# Editing a minibinder against a Bacillota ribonuclease P protein

A tyrosine on one helix of the ribonuclease P protein component from Bacillota marked the binding site, where both helices of a 71-residue minibinder met it. Nearby strands and loops of the target completed the surface. All structures and effects on binding were computed with a model, and none was measured.

Target sequence: MKKAYRLKSRLAFQSVYAQGRSVANRAAVVHVLKQQAGTPTRVGFAAGRKLGKAVVRNRAKRRLREAVRLLWPRVRQGYYIVVIARQAALDMPFPELRQKVEELFERAGLLQREG

Starting binder: MSREEREKIYRRLLTALTEAAEELETSAKSDEEFRRRRRRMKEYYRGLKRFLETGDEEAIKDLLEFLGVKL

Structure prediction before any mutation:
């Protein structure tokens, strides 16, 4: 995942949680907050303590980062996004995880129209 | 209560609520449970914003009870 589009600020994460809208499925929760026109889209990743120890949480985050990376050419600009791992993201075959993440981004209105 | 004290309380509670939201949303076992928890969390965020803006301590009473925190 390119560092240029990572959401890193704790304050930005909090704003997205407090003000954003969310969609969820078995794999993840996606929070989205619209930004001012011209703002680059940025995405952050989180995993709660109940998911497991640090190595388990980091694995879940890595898998989600890869799924989002592959989707990125289609992602609209102007949003702050936080993706939170759920338990099924750990065990799901990666092709299915990609599909689940894409579904969330589609439901959240984050994907550019083809054409 | 001073504005400075309100802002300090606001930042403390916002951090705690954000951590709780991450845990509760990811641990929901059904779509219904997830939606109910998300609704509750957003109500807490609204109350916290109202407290910051107006000083109305009643706006955060339920949040304080949920977090187990005293002012």

Each design was made from, and compared with, the working design, meaning the best one up to that point. Residues belong to the binder unless assigned to the target.

## Tryptophan in place of Glu23

Tryptophan in place of Glu23, on the first helix, was predicted to be harmful. The glutamate had rested against target Gly48 and Arg49 and hydrogen-bonded to the backbone of target Arg49 and Lys50. The edited binder could not be placed reliably and was dropped. A bulky ring probably made a poor substitute for a carboxylate facing backbone.

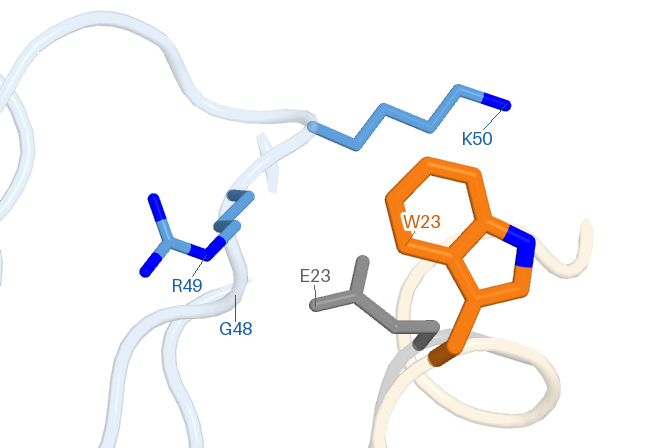
Tryptophan (orange) in place of Glu23 (gray), with target Gly48, Arg49 and Lys50 (blue). Only one of the repeated predictions is pictured each time, with dashes for its possible hydrogen bonds; a bond that most other predictions lack is treated as absent in the text.

## Tryptophan in place of Glu22

Computed binding went down with tryptophan in place of Glu22. This first-helix glutamate had formed a salt bridge with target Arg10 and had both packed against and hydrogen-bonded to target Tyr17. No dependable bound structure emerged, perhaps because the indole was too large for the space, and the starting binder was retained.

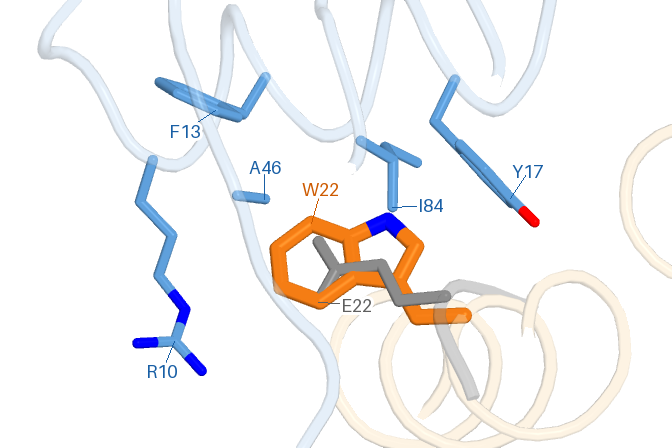
Tryptophan in place of Glu22, with target Arg10, Phe13, Tyr17, Ala46 and Ile84.

## Serine in place of Thr18, lysine in place of Arg38

Serine in place of Thr18, with lysine in place of Arg38, was predicted to be harmless. On the first helix, serine kept threonine's contact with target Tyr17 but lost target Gln14. On the second, arginine had touched target His31 and bonded to the backbone of target Tyr17 and Gly20, whereas lysine bonded to target Ser22. New packing by Glu22 and Glu25 may have offset the losses. Neither edit was kept.

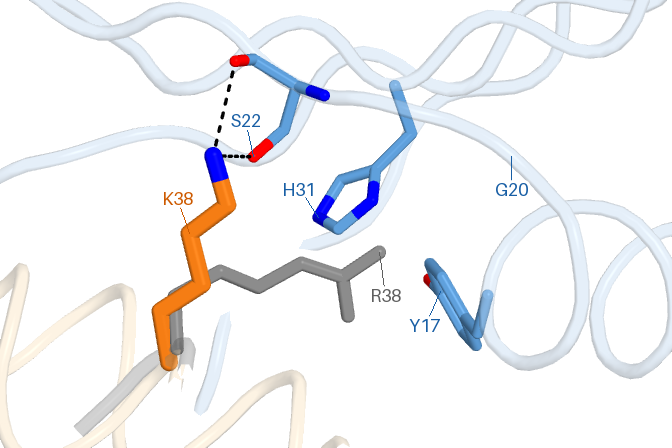
Lysine in place of Arg38, with target Tyr17, Gly20, Ser22 and His31.

## Methionine in place of Lys42

Methionine in place of Lys42 left computed binding about level. The lysine, on the second helix, had only grazed target Gly20, while methionine settled against target Ala18. This small nonpolar contact apparently added little, and the working design stayed as it was.

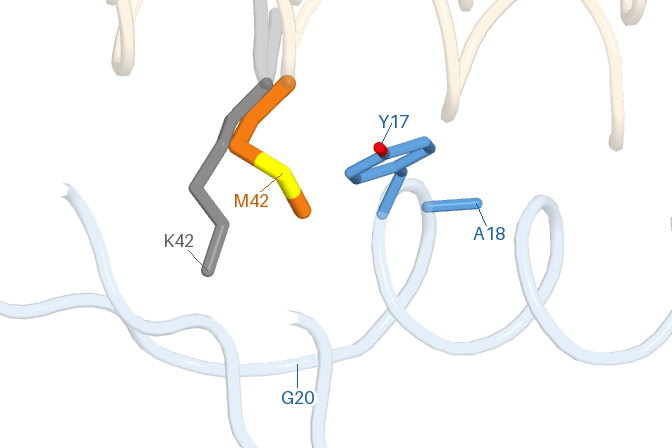
Methionine in place of Lys42, with target Tyr17, Ala18 and Gly20.

## Aspartate in place of Glu22, valine in place of Tyr45

Computed binding went down sharply with aspartate in place of Glu22 and valine in place of Tyr45, and the complex could not be modelled with confidence. Shorter side chains may have fallen short of target Arg10 and Tyr17 from position 22, and of target Tyr17 and Ala18 from position 45 on the second helix. The pair was discarded, its separate effects unknown.

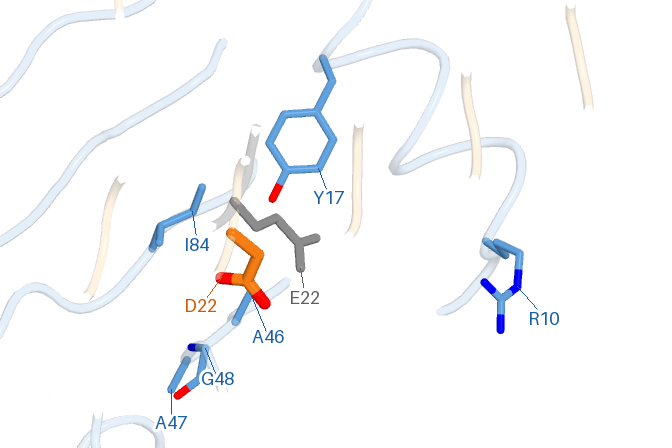
Aspartate in place of Glu22, with target residues including Arg10, Tyr17 and Ile84.

## Methionine in place of Ala21, aspartate in place of Glu23

Together, methionine in place of Ala21 and aspartate in place of Glu23 were predicted to be helpful. Alanine had made no lasting contact, but methionine reached from the first helix to target Tyr17. Aspartate retained only the hydrogen bond to the backbone of target Arg49. Elsewhere, Glu22 gained packing against target Ala46, and Glu25 against target Val29 and Ile84. Methionine suits an aromatic face, which may explain the gain, although neither edit was tested alone. This became the working design.

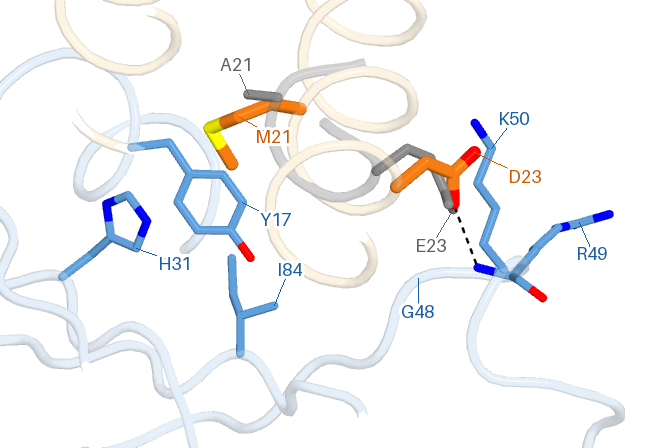
Methionine in place of Ala21 and aspartate in place of Glu23, with target residues including Tyr17 and Arg49.

## Tryptophan in place of Glu25

With tryptophan in place of Glu25, computed binding went down. The new first-helix residue preserved a hydrogen bond to target His31 and contact with target Ile84, while leaning on that histidine instead of target Val29. However, Thr26 lost its packing against target Gly48, and Ser27 against target Lys50, suggesting that the large ring displaced its neighbours. The edit was rejected.

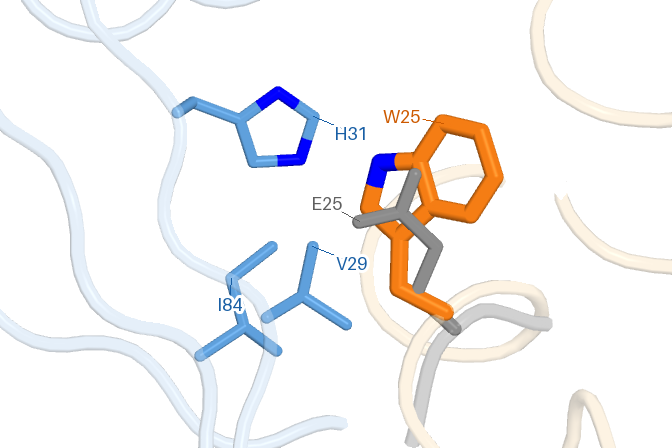
Tryptophan in place of Glu25, with target Val29, His31 and Ile84.

## Aspartate in place of Glu22, methionine in place of Asp23

Aspartate in place of Glu22, combined with methionine in place of Asp23, was predicted to be very harmful. Glu22 had touched target Tyr17 and Ala46, and Asp23 had bonded to the backbone of target Arg49. Less reach at one position and a missing carboxylate at the other were plausible causes, but no trustworthy structure was available to check. Both edits were set aside.

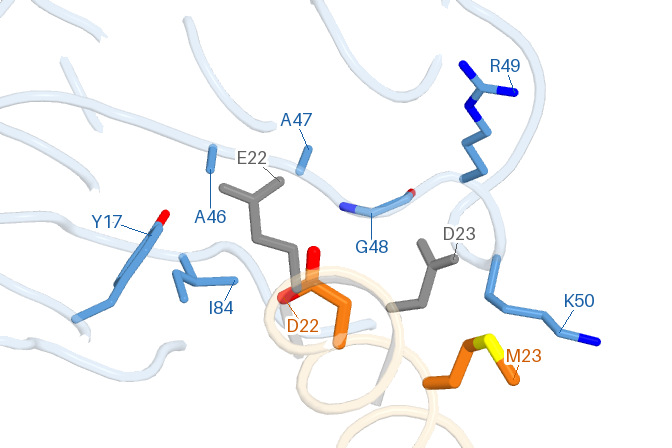
Aspartate in place of Glu22 and methionine in place of Asp23, with target residues including Tyr17, Ala46 and Arg49.

## Histidine in place of Glu25

Computed binding hardly moved with histidine in place of Glu25. Histidine kept contact with target Val29 and exchanged target His31 and Ile84 for target Arg86. Asp23 gained contacts with target Gly48 and Lys50 as Thr26 lost its own with target Gly48 and Leu51. These changes seemed to cancel, and Glu25 stayed.

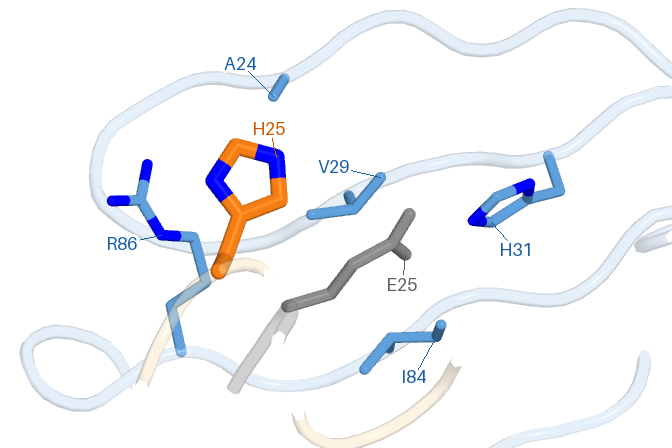
Histidine in place of Glu25, with target Ala24, Val29, His31, Ile84 and Arg86.

## Methionine in place of Glu25, asparagine in place of Thr26

Methionine in place of Glu25 and asparagine in place of Thr26 sent computed binding far down, leaving the binder's position uncertain. Glu25 had hydrogen-bonded to target His31, and Thr26, late in the first helix, to the backbone of target Gly48 and Ala85. Either edit could have disturbed this close fit, and neither was carried forward.

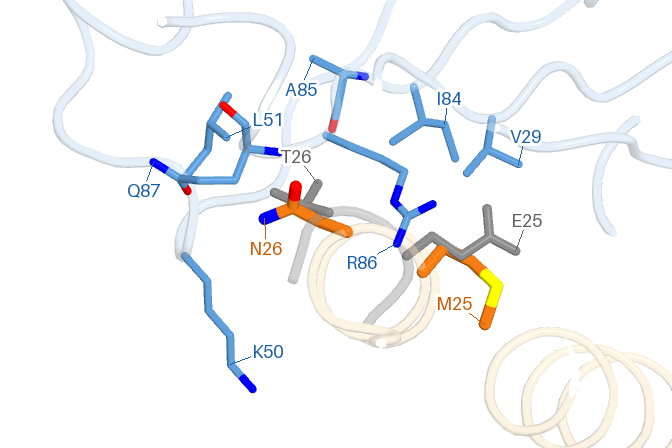
Methionine in place of Glu25 and asparagine in place of Thr26, with target residues including Val29, Ile84, Ala85 and Arg86.

## Tyrosine in place of Phe34

Tyrosine in place of Phe34, on the second helix, was predicted to be harmless. Phenylalanine had lain against target Val29, while tyrosine merely brushed target Arg86. Thr26 and Ser27 lost packing, but Tyr10 reached target Leu11 and Gln14, and Glu19 formed a salt bridge with target Arg49. The binder appeared to shift without net benefit, so Phe34 remained.

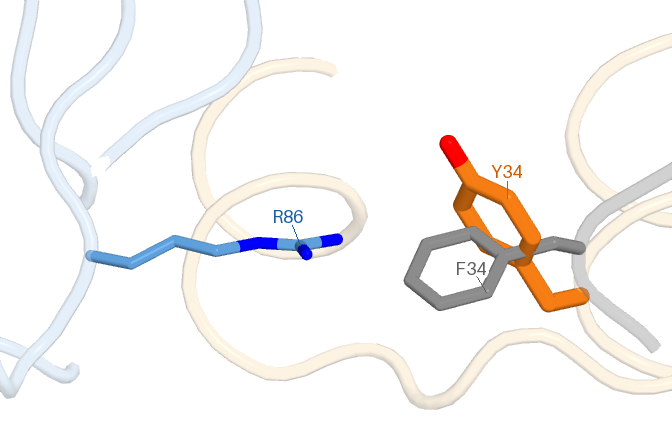
Tyrosine in place of Phe34, with target Arg86 and the earlier binder overlaid on the new pose.

## Serine in place of Thr15, isoleucine in place of Glu22

Computed binding went up with serine in place of Thr15 and isoleucine in place of Glu22, both on the first helix. Thr15 had skimmed target Arg10 and Gln14, and serine made no consistent contact. Isoleucine packed against target Ile84, where glutamate had engaged target Tyr17 and Ala46. This largely nonpolar patch may prefer a hydrocarbon side chain, though the edits were not separated.

Glu19 also paired with target Arg49, and Glu25 and Thr26 gained contacts with target Arg86. Asp23 lost its bond to target Arg49, and Glu25 its packing against target Val29 and Ile84. Both edits entered the working design.

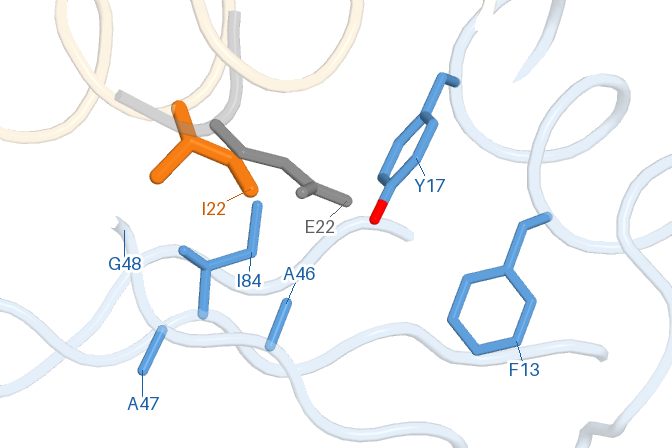
Isoleucine in place of Glu22, with target residues including Phe13, Tyr17, Ala46 and Ile84.

## Alanine in place of Thr26

Alanine in place of Thr26 was predicted to be helpful. It gave up packing against target Arg86 but kept the main-chain hydrogen bond to it. Ser15 and Thr18 gained contacts with target Gln14, and the Met21 backbone bonded to target Tyr17, while Glu25 lost its bonds to target His31 and Arg86 and Tyr45 left target Tyr17. A smaller side chain may have let the first helix seat better. The edit was carried forward.

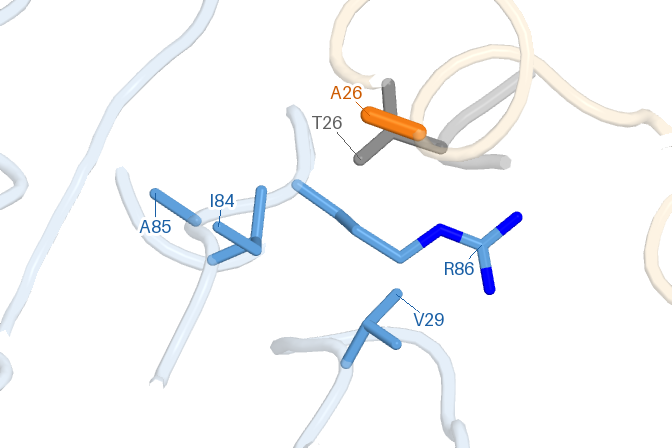
Alanine in place of Thr26, with target Val29, Ile84, Ala85 and Arg86.

## Serine in place of Ala28

Computed binding went down steeply with serine in place of Ala28, in the loop between the helices. The alanine backbone had hydrogen-bonded to target Arg86, which serine scarcely reached. The recently gained contacts with target Gln14 and Tyr17 also vanished, although Glu25 and Arg38 added bonds. The hydroxyl may have altered the loop's fit, and alanine was retained.

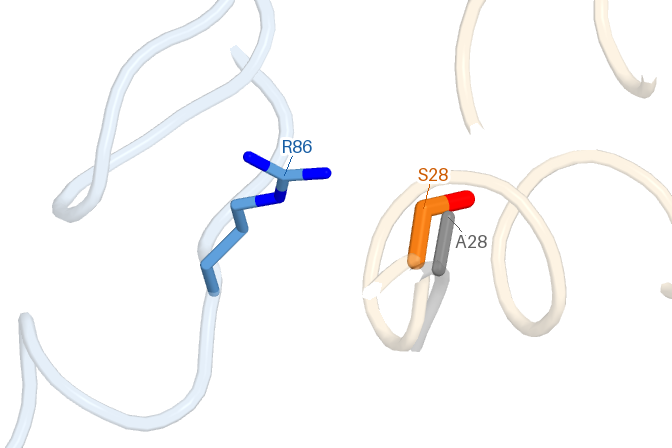
Serine in place of Ala28, with target Arg86.

## Serine in place of Leu14, threonine in place of Tyr45

Serine in place of Leu14 and threonine in place of Tyr45 were predicted to be strongly harmful as a pair. Leucine's packing from the first helix against target Gln14 dwindled, and Ser15 lost its bond to that residue. Threonine still touched target Ala18 but lacked tyrosine's packing and hydrogen bond with target Gln19. Both replacements may have been too short to cover the target helix, and neither was kept.

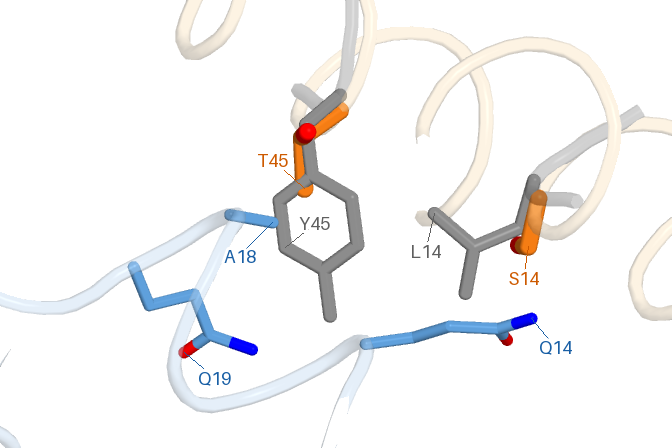
Serine in place of Leu14 and threonine in place of Tyr45, with target Gln14, Ala18 and Gln19.

## Leucine in place of Thr18, isoleucine in place of Met41

With leucine in place of Thr18 and isoleucine in place of Met41, computed binding went far down. Leucine preserved packing against target Gln14 and Tyr17, but isoleucine, on the second helix, lost methionine's hold on target Tyr17 and Ala18. Despite gains elsewhere, the backbone bonds from Met21 and Ile22 to target Tyr17 disappeared. Either leucine's bulk or isoleucine's shorter reach might have unsettled that region. The design was dropped.

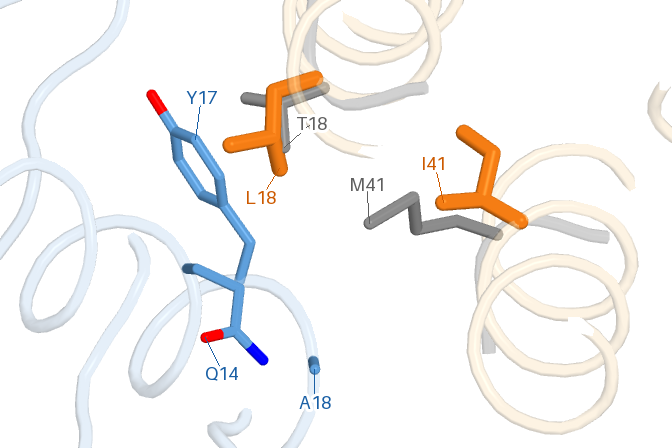
Leucine in place of Thr18 and isoleucine in place of Met41, with target Gln14, Tyr17 and Ala18.

## Isoleucine in place of Ala28, glutamine in place of Arg38

The combination of isoleucine in place of Ala28 and glutamine in place of Arg38 was predicted to be very harmful. Position 28 kept its backbone bond to target Arg86, although Ala26 lost its own. Arginine had bonded to target Tyr17 and Ser22 and lain against target His31, all of which glutamine only grazed. Lost reach, a crowded loop or both could have been responsible, and the working design stood.

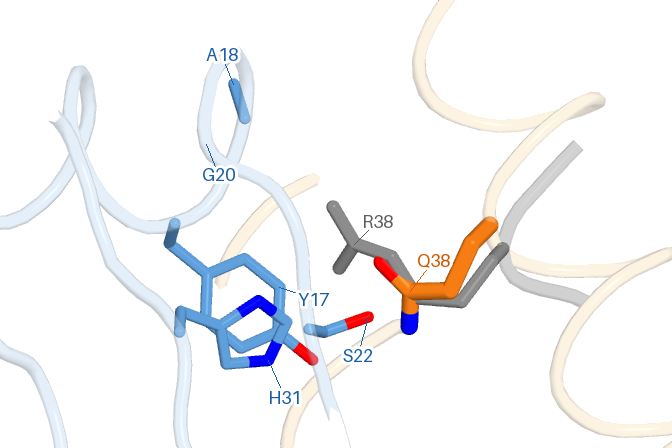
Glutamine in place of Arg38, with target Tyr17, Ala18, Gly20, Ser22 and His31.

## Leucine in place of Met41, aspartate in place of Tyr45

Leucine in place of Met41, with aspartate in place of Tyr45, drove computed binding sharply down. Leucine maintained packing against target Tyr17 and Ala18, while aspartate touched target Ala18 but lost target Gln19. Bonds from Asp23 to target Lys50 and from Ala26 to target Arg86 also went. The contacts hinted that the missing ring mattered, without clearing leucine. Neither edit was adopted.

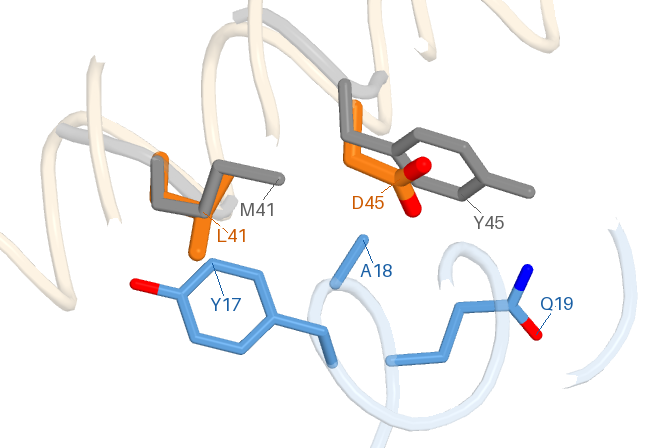
Leucine in place of Met41 and aspartate in place of Tyr45, with target Tyr17, Ala18 and Gln19.

## The final design and the target's preferences

The best design carried serine in place of Thr15, methionine in place of Ala21, isoleucine in place of Glu22, aspartate in place of Glu23 and alanine in place of Thr26. Its computed binding was far above that of the start, and its interface was modelled with confidence.

Final binder: MSREEREKIYRRLLSALTEAMIDLEASAKSDEEFRRRRRRMKEYYRGLKRFLETGDEEAIKDLLEFLGVKL

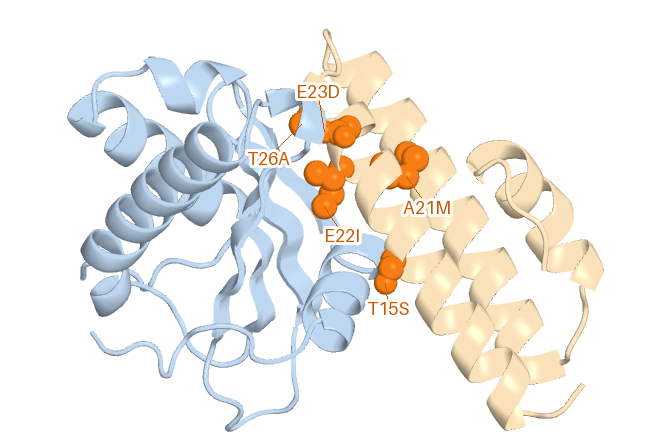
The final complex, with the target pale blue, the binder pale orange and side chains that differ from the start as orange spheres.

The predictions favored surrounding target Tyr17 with mostly nonpolar packing from Thr18, Met21, Ile22 and Met41, with Ile22 also meeting target Phe13 and Ile84. Around this centre they favored a carboxylate at position 23 for the backbone of target Arg49 and Lys50, a long basic residue at 38 near target Ser22, and alanines at 26 and 28, whose backbones bonded to target Arg86. Leu14 and Tyr45 covered the target helix at Gln14, Ala18 and Gln19, while positions 34 and 42 tolerated the replacements tried.

The predictions disfavored tryptophan at 22, 23 or 25 and serine at 28. On the weaker evidence of paired edits, they also argued against aspartate at 22, glutamine at 38 and small side chains in place of the aromatic ring at 45.